Scientist: The target is the nucleoid occlusion factor SlmA, with this sequence: MRDRVVDAAVRLTTETGWSKVTMARLADEVGVSRQTVYNEVGTKAGLAEAMILRELDRFLATVTLAFDEHPDDLVEAIRGSSRAVLEVAPSNPLLHAVVSATHGADTELLPLLTTHAGSLLSAAKAVIVERIAPYDVALPAEQVDATIDMVVRVVLSHVMQPSGPAERTADQVAWIVARVLG

The starting minibinder is: DDDDDLDDIFKIAKKFFDDFDKIMDKIVKKILKADDDGDDEKKKKLKKKLIYLFDLGYQYLFLFLILIIKNN

Backbone model:
């Protein structure tokens, strides 16, 4: 049930804009009561968080595939994962809605993107730190963690405000990682 | 020593982004409050501040990374 509600919310946000998404419209779209929608996702802010975290899981699958392609080369694993995320992001309907929210009236999505550790940044960092564990890195764990935190922030910044082709950004990230971790 | 300097740079970067995240979270909460209150002028001012701080955080990302590279 929760997954159906979140899917409907993503679809409605893409089609009509986040400001027009209401618990009543979600209930109608899914074919359940308003109380059922409330019980599954809580507030509209909680729904926004659930939608964003759901889409993050899909991006992290892309990261996992890129790491699997480069089991012996950490720099190339990070280049490939950065490129893959940046290539998929423009076609993601929720990210377009989130970017539009920074310039529009939909402000409930802002807290989750770049600034709070309880959402996107923390989840992405945790997965990437786990994926790095098999690689032989000469830095202390704290310094590896800090480096990955900064790399994730660079990639997320380019998801929000692209400054060029995905390949160029991924090359910049690889250049940094090679010099910090290699 | 170079190792001590590098460790200090990492510690300073971590502290900076921990504090930066807290500041950004407070501003976002104030934007949401202003939106609930219907205070469009305050919301617009806070959004400009948010965009400015996002850009500043991005600049500091590259500063810290360059400092780490130069001291590694």
């Amino acid at each position: 049930m929760r997954d159906r509600v979140v899917d409907a919310a993503v679809r409605l946000t893409t089609e009509t804009g986040w400001s027009k998404v209401t618990m009543a419209r979600l209930a109608d779209e899914v074919g359940v009561s308003r109380q059922t929608v409330y019980n599954e996702v809580g507030t509209k802010a909680g729904l926004a968080e659930a939608m964003i975290l759901r889409e993050l899981d899909r991006f992290l699958a892309t990261v996992t595939l890129a790491f699997d392609e480069h089991p012996d080369d950490l720099v190339e694993a990070i280049r490939g994962s950065s490129r893959a995320v940046l290539e998929v992001a423009p076609s993601n309907p929720l990210l377009h809605a989130v970017v539009s929210a920074t310039h529009g009236a939909d402000t409930e999505l802002l807290p989750l993107l770049t600034t709070h550790a309880g959402s996107l940044l923390s989840a992405a960092k945790a997965v990437i730190v786990e994926r790095i564990a098999p690689y032989d890195v000469a830095l202390p764990a704290e310094q590896v963690d800090a480096t990955i935190d900064m790399v994730v922030r660079v990639v997320l910044s380019h998801v929000m405000q692209p400054s060029g082709p995905a390949e160029r950004t991924a090359d910049q990230v690889a250049w940094i990682v090679a010099r910090v971790l290699g | 020593d170079d190792d001590d300097d590098l460790d200090d740079i990492f510690k300073i970067a971590k502290k900076f982004f921990d504090d930066f995240d807290k500041i950004m979270d407070k501003i976002v909460k104030k934007i949401l409050k202003a939106d609930d209150d219907g205070d469009d002028e305050k919301k617009k001012k806070l959004k400009k501040k948010l965009i400015y701080l996002f850009d500043l955080g991005y600049q500091y990302l590259f500063l810290f990374l360059i400092l780490i590279i130069k001291n590694n």

Colleague: All structures and outcomes here come from computation, and no affinity has been measured.

Scientist: What does Leu65Phe do in the binder's second helix?

Colleague: It is predicted to be helpful. Leucine rests against the target's Met150 and Ile176; phenylalanine keeps both and also reaches Val151. The larger ring probably fills this nonpolar patch better, and it is carried forward.

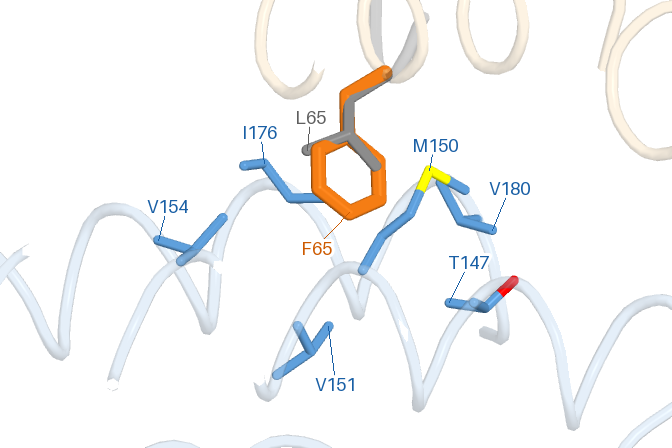
Leu65Phe near the target's Met150, Val151 and Ile176, with the old side chain gray, the new one orange and target residues blue. These views use one predicted model apiece and draw its polar contacts as dashes; the description keeps to bonds found in a majority of the models.

Scientist: And Leu61Glu, one turn back along that helix?

Colleague: Predicted affinity falls. Leucine lies against the target's Met150, Arg153 and Val154, whereas glutamate loses Met150. Even with an arginine nearby, a charge seems a poor trade for hydrophobic contact. Leu61 stays.

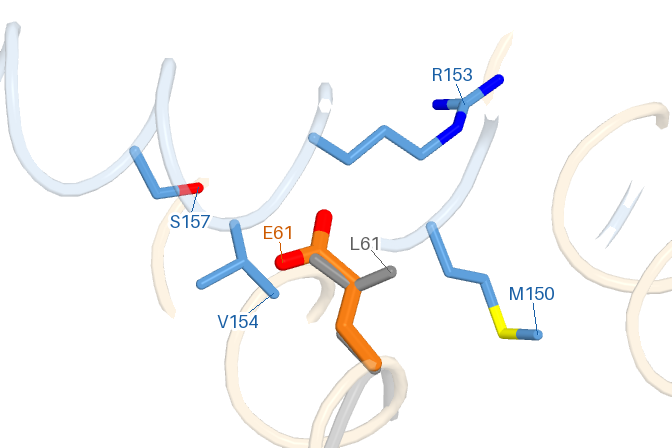
Leu61Glu beside the target's Met150, Arg153 and Val154.

Scientist: Suppose a step combines Phe10Ser and Ala13Val in the first helix with Leu50Met and Ile68Val in the second.

Colleague: That is predicted to be very harmful, and no reliable binding arrangement emerges. Phe10 normally covers the target's Gln143, Ala146 and Met150, and Ile68 meets Val180. Shrinking both may strip away nonpolar contact, but no single replacement can be blamed.

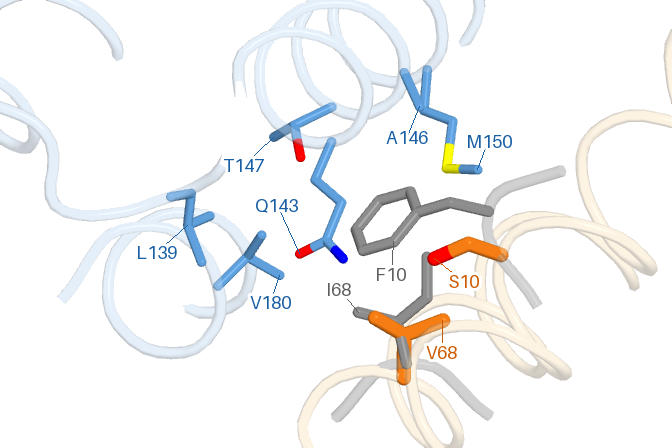
Phe10Ser and Ile68Val near the target's Gln143, Ala146, Met150 and Val180.

Scientist: What about Lys47Gln, in the second helix?

Colleague: The modelled interaction gets stronger. Lysine leans on the target's Thr107, while glutamine only brushes Ala101 through Gly104 and Thr107. Elsewhere, the binder's Asp25 gains a hydrogen bond to Thr114, its Val28 and Ile31 reach Leu110, and its Asp35 escapes the like charge of Glu108, though a salt bridge to Glu108 is lost. The benefit may come from this resettling. The best design so far now carries Gln47 and Phe65.

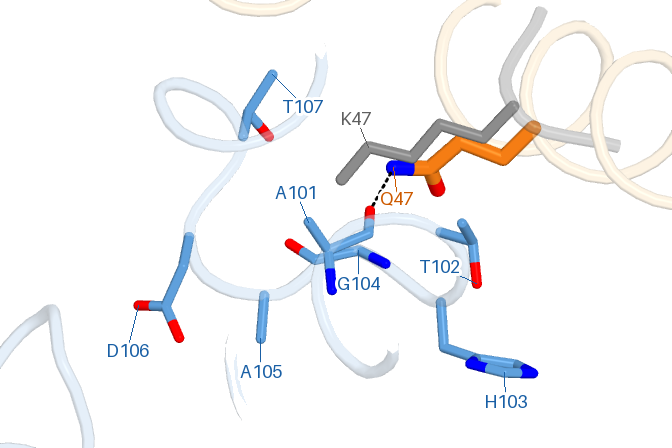
Lys47Gln alongside the target's Ala101 through Thr107.

Scientist: How does Phe65Leu fare on that background?

Colleague: It is predicted to be deleterious. Leucine keeps the target's Met150 and Ile176 but gives up Val151, mirroring the earlier step. Phenylalanine remains.

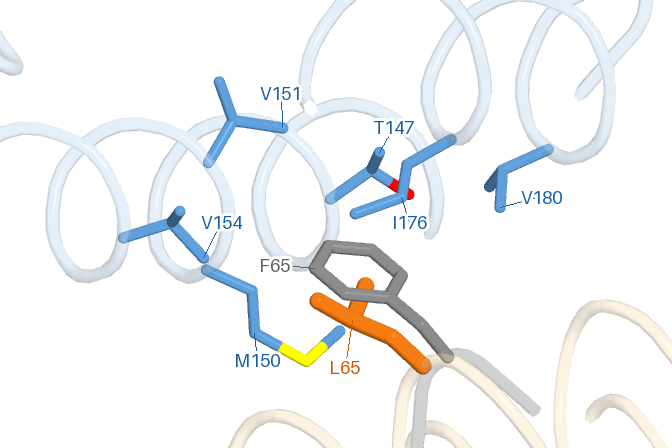
Phe65Leu facing the target's Met150, Val151 and Ile176.

Scientist: And Gln47Lys, Asp55Asn, Tyr58Lys and Phe65Leu together, all in the second helix?

Colleague: Predicted affinity drops sharply. Tyr58 lies against the target's Ser157 and His158 and hydrogen-bonds to the histidine. Lysine there loses His158 and bonds to the Gln161 backbone instead, while position 55 stays peripheral. Both earlier gains are also undone, so the tyrosine's share is unclear.

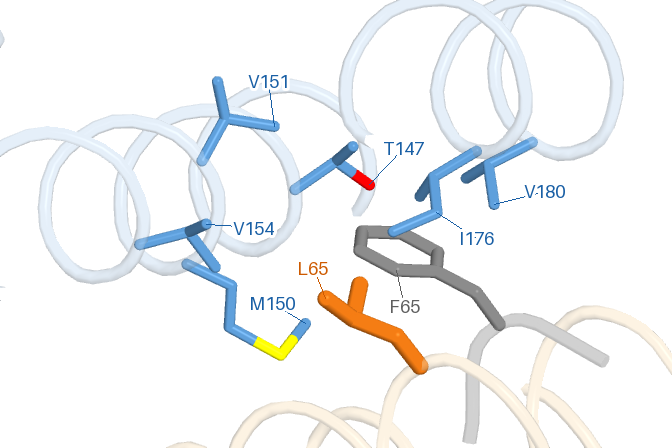
Phe65Leu, one of this step's replacements, near the target's Met150, Val151 and Ile176.

Scientist: What happens with Asp7Glu and Met24Phe in the first helix, plus Gln47Lys and Asn71Lys in the second?

Colleague: The modelled interaction gets much weaker. Glu7 loses aspartate's hydrogen bond to the target's Gln143. However, Phe24 reaches Leu113, Lys47 bonds to the backbone of Ala101 and Gly104, and position 71 has no lasting contact either way. These contacts do not readily explain so large a decline.

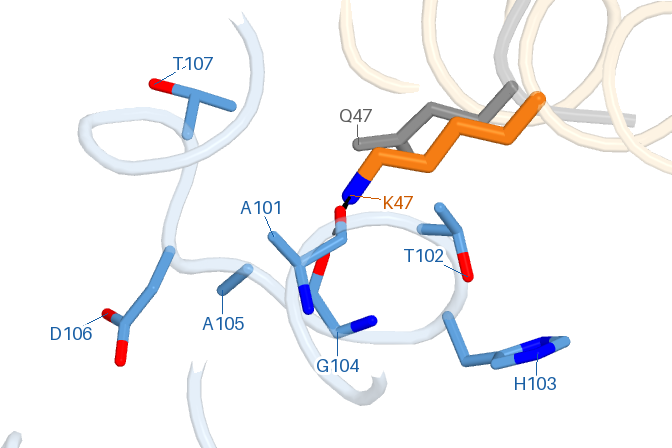
Gln47Lys beside the target's Ala101, Thr102 and Gly104.

Scientist: How about Phe17Asn alone, in the first helix?

Colleague: That is predicted to be harmful. Phenylalanine spans the target's Met150 and Arg153, but asparagine retains only Arg153, and hydrogen bonds to Gln143, Thr114 and Gly104 disappear elsewhere. A small amide probably cannot cover the methionine as the ring does.

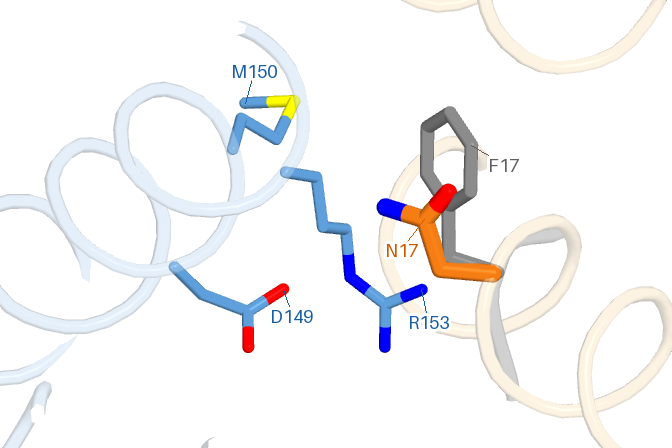
Phe17Asn near the target's Met150 and Arg153.

Scientist: Take Phe10Leu and Phe17Met, with Leu61Pro in the second helix and Asn72Tyr at the tail.

Colleague: Predicted affinity falls steeply, and the model cannot place the binder with confidence. The original residues meet the target's Gln143, Ala146, Met150, Arg153, Val154 and Arg179. Proline could disrupt the helix, although this step does not isolate it.

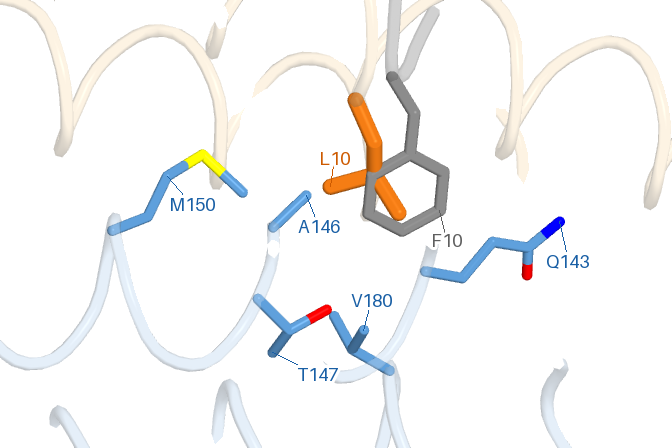
Phe10Leu near the target's Gln143, Ala146 and Met150.

Scientist: What comes of Asp21Glu in the first helix with Lys43Arg, Gln47Arg and Tyr58Asp in the second?

Colleague: The set is predicted to be strongly deleterious. Glu21 preserves the salt bridge to the target's Arg153 but leaves Thr115. Arg43 loses lysine's hydrogen bonds to Gly104 and Thr107, and Asp58 bonds to Ser157 but abandons His158. Arg47 gains backbone bonds to Ala101 and Gly104, which apparently cannot compensate.

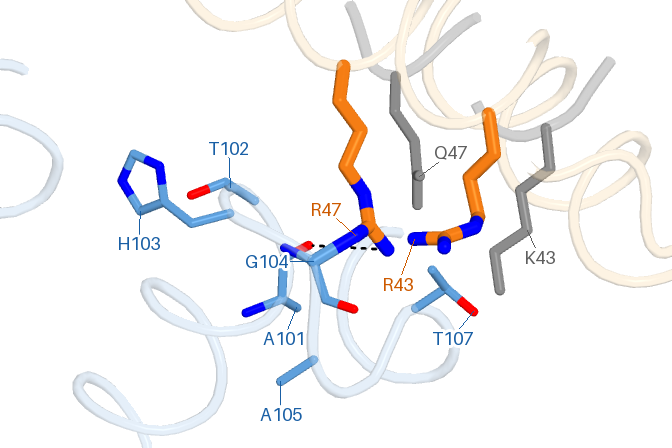
Gln47Arg and Lys43Arg around the target's Ala101, Gly104 and Thr107.

Scientist: And Ala13Leu, Asp25Asn, Gln47Asn and Tyr58Lys, spread over both helices?

Colleague: The modelled interaction becomes far weaker, with no dependable docked structure. Ala13 sits against the target's Met150, where leucine might be crowded, and the side chains that bond to Thr114 and His158 change too. The cause remains unresolved.

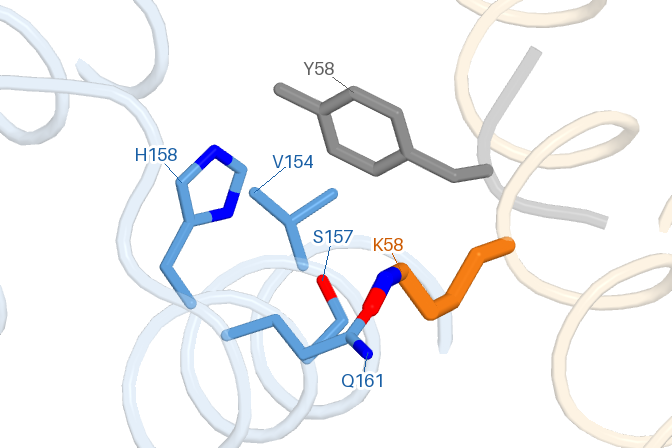
Tyr58Lys near the target's Ser157, His158 and Gln161.

Scientist: What does Ile68Asn do, late in the second helix?

Colleague: It is predicted to be very harmful by itself. Isoleucine nestles against the target's Val180; with asparagine, no trustworthy complex is found. That suggests this spot needs a hydrophobic side chain.

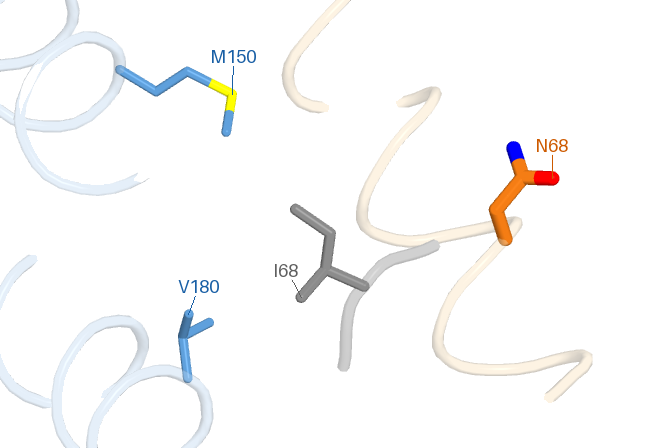
Ile68Asn laid onto the earlier design's pose, near the target's Met150 and Val180.

Scientist: Consider Asp21Gly, Asp25Ser, Lys43Arg and Asn72Asp.

Colleague: Predicted affinity falls a long way. Gly21 forfeits the salt bridge to the target's Arg153, Ser25 loses the hydrogen bond to Thr114, and Asp72 loses the one to the Arg179 backbone. Arg43 holds Gly104 but not Thr107. These polar losses plausibly add up.

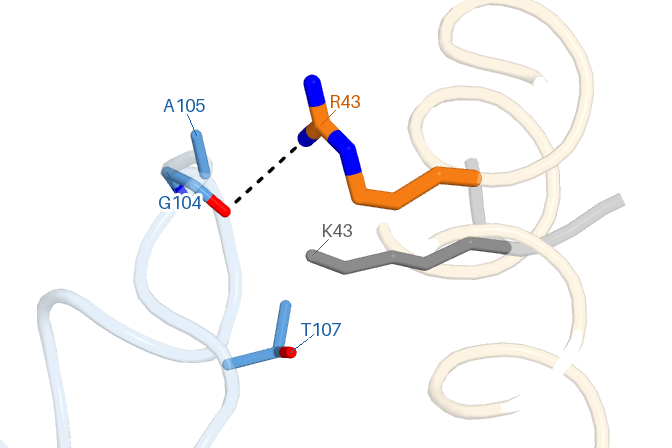
Lys43Arg beside the target's Gly104, Ala105 and Thr107.

Scientist: And Asp21Leu on its own?

Colleague: The modelled interaction weakens greatly, leaving the binder's placement uncertain. Aspartate touches the target's Thr115 and pairs with Arg153. Leucine cannot answer that positive charge, which likely matters here.

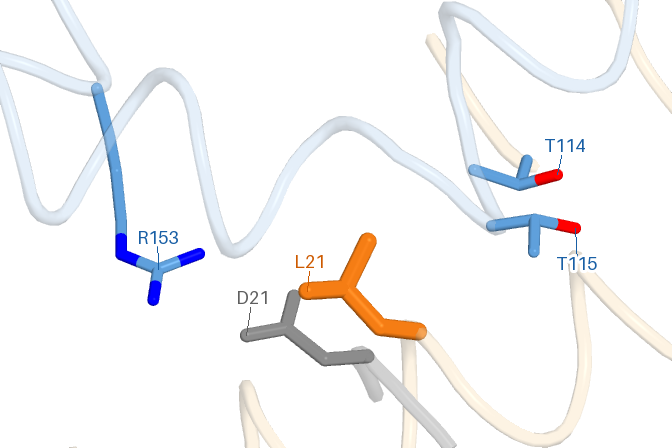
Asp21Leu near the target's Thr114, Thr115 and Arg153.

Scientist: What about Asp7Ala and Phe10Tyr in the first helix, with Ile51Leu and Phe62Met in the second?

Colleague: Together they are predicted to be beneficial, and they are kept. Tyr10 preserves the ring's contact with the target's Gln143 and Ala146 and adds a hydrogen bond to Thr147. Ala7 gives up the bond to Gln143, position 51 moves from Thr102 to His103, and Met62 leaves Gln172 to graze Val154 and Ile176. The binder's Asp25 also switches from Thr114 to His116. Tyrosine's hydroxyl is a plausible contributor, but the credit belongs to the group.

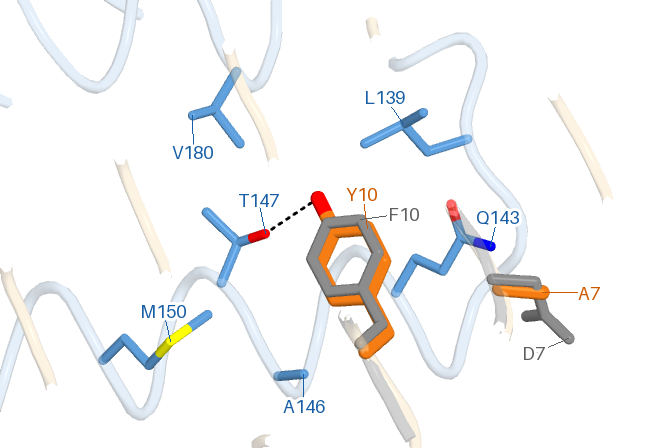
Phe10Tyr and Asp7Ala near the target's Gln143, Ala146 and Thr147.

Scientist: Which design comes out best overall?

Colleague: That one, combining Asp7Ala, Phe10Tyr, Lys47Gln, Ile51Leu, Phe62Met and Leu65Phe. Its interface is confidently modelled, and its predicted binding is far stronger than the starting design's.

Its sequence is: DDDDDLADIYKIAKKFFDDFDKIMDKIVKKILKADDDGDDEKKKKLQKKLLYLFDLGYQYLMLFFILIIKNN

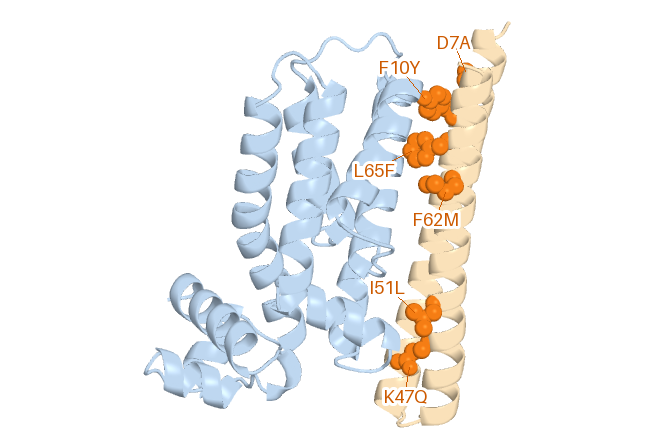
The final complex, with the target pale blue, the binder pale orange and side chains that differ from the start as orange spheres.

Scientist: So what does this target want from a binder?

Colleague: The predictions favor hydrophobic coverage of the target's Met150, Val151, Val154, Ile176 and Val180, supplied by the binder's Phe17, Leu61, Phe65 and Ile68. They also favor Asp21 opposite the target's Arg153, and glutamine over lysine at binder position 47. Tyr10 at the target's Thr147, Tyr58 at His158 and Lys43 at Gly104 and Thr107 supply hydrogen bonds, though these binder positions change only in groups. The things to avoid are polar side chains at 17, 61 or 68, shrinking Phe65 to leucine, and a nonpolar side chain in place of Asp21.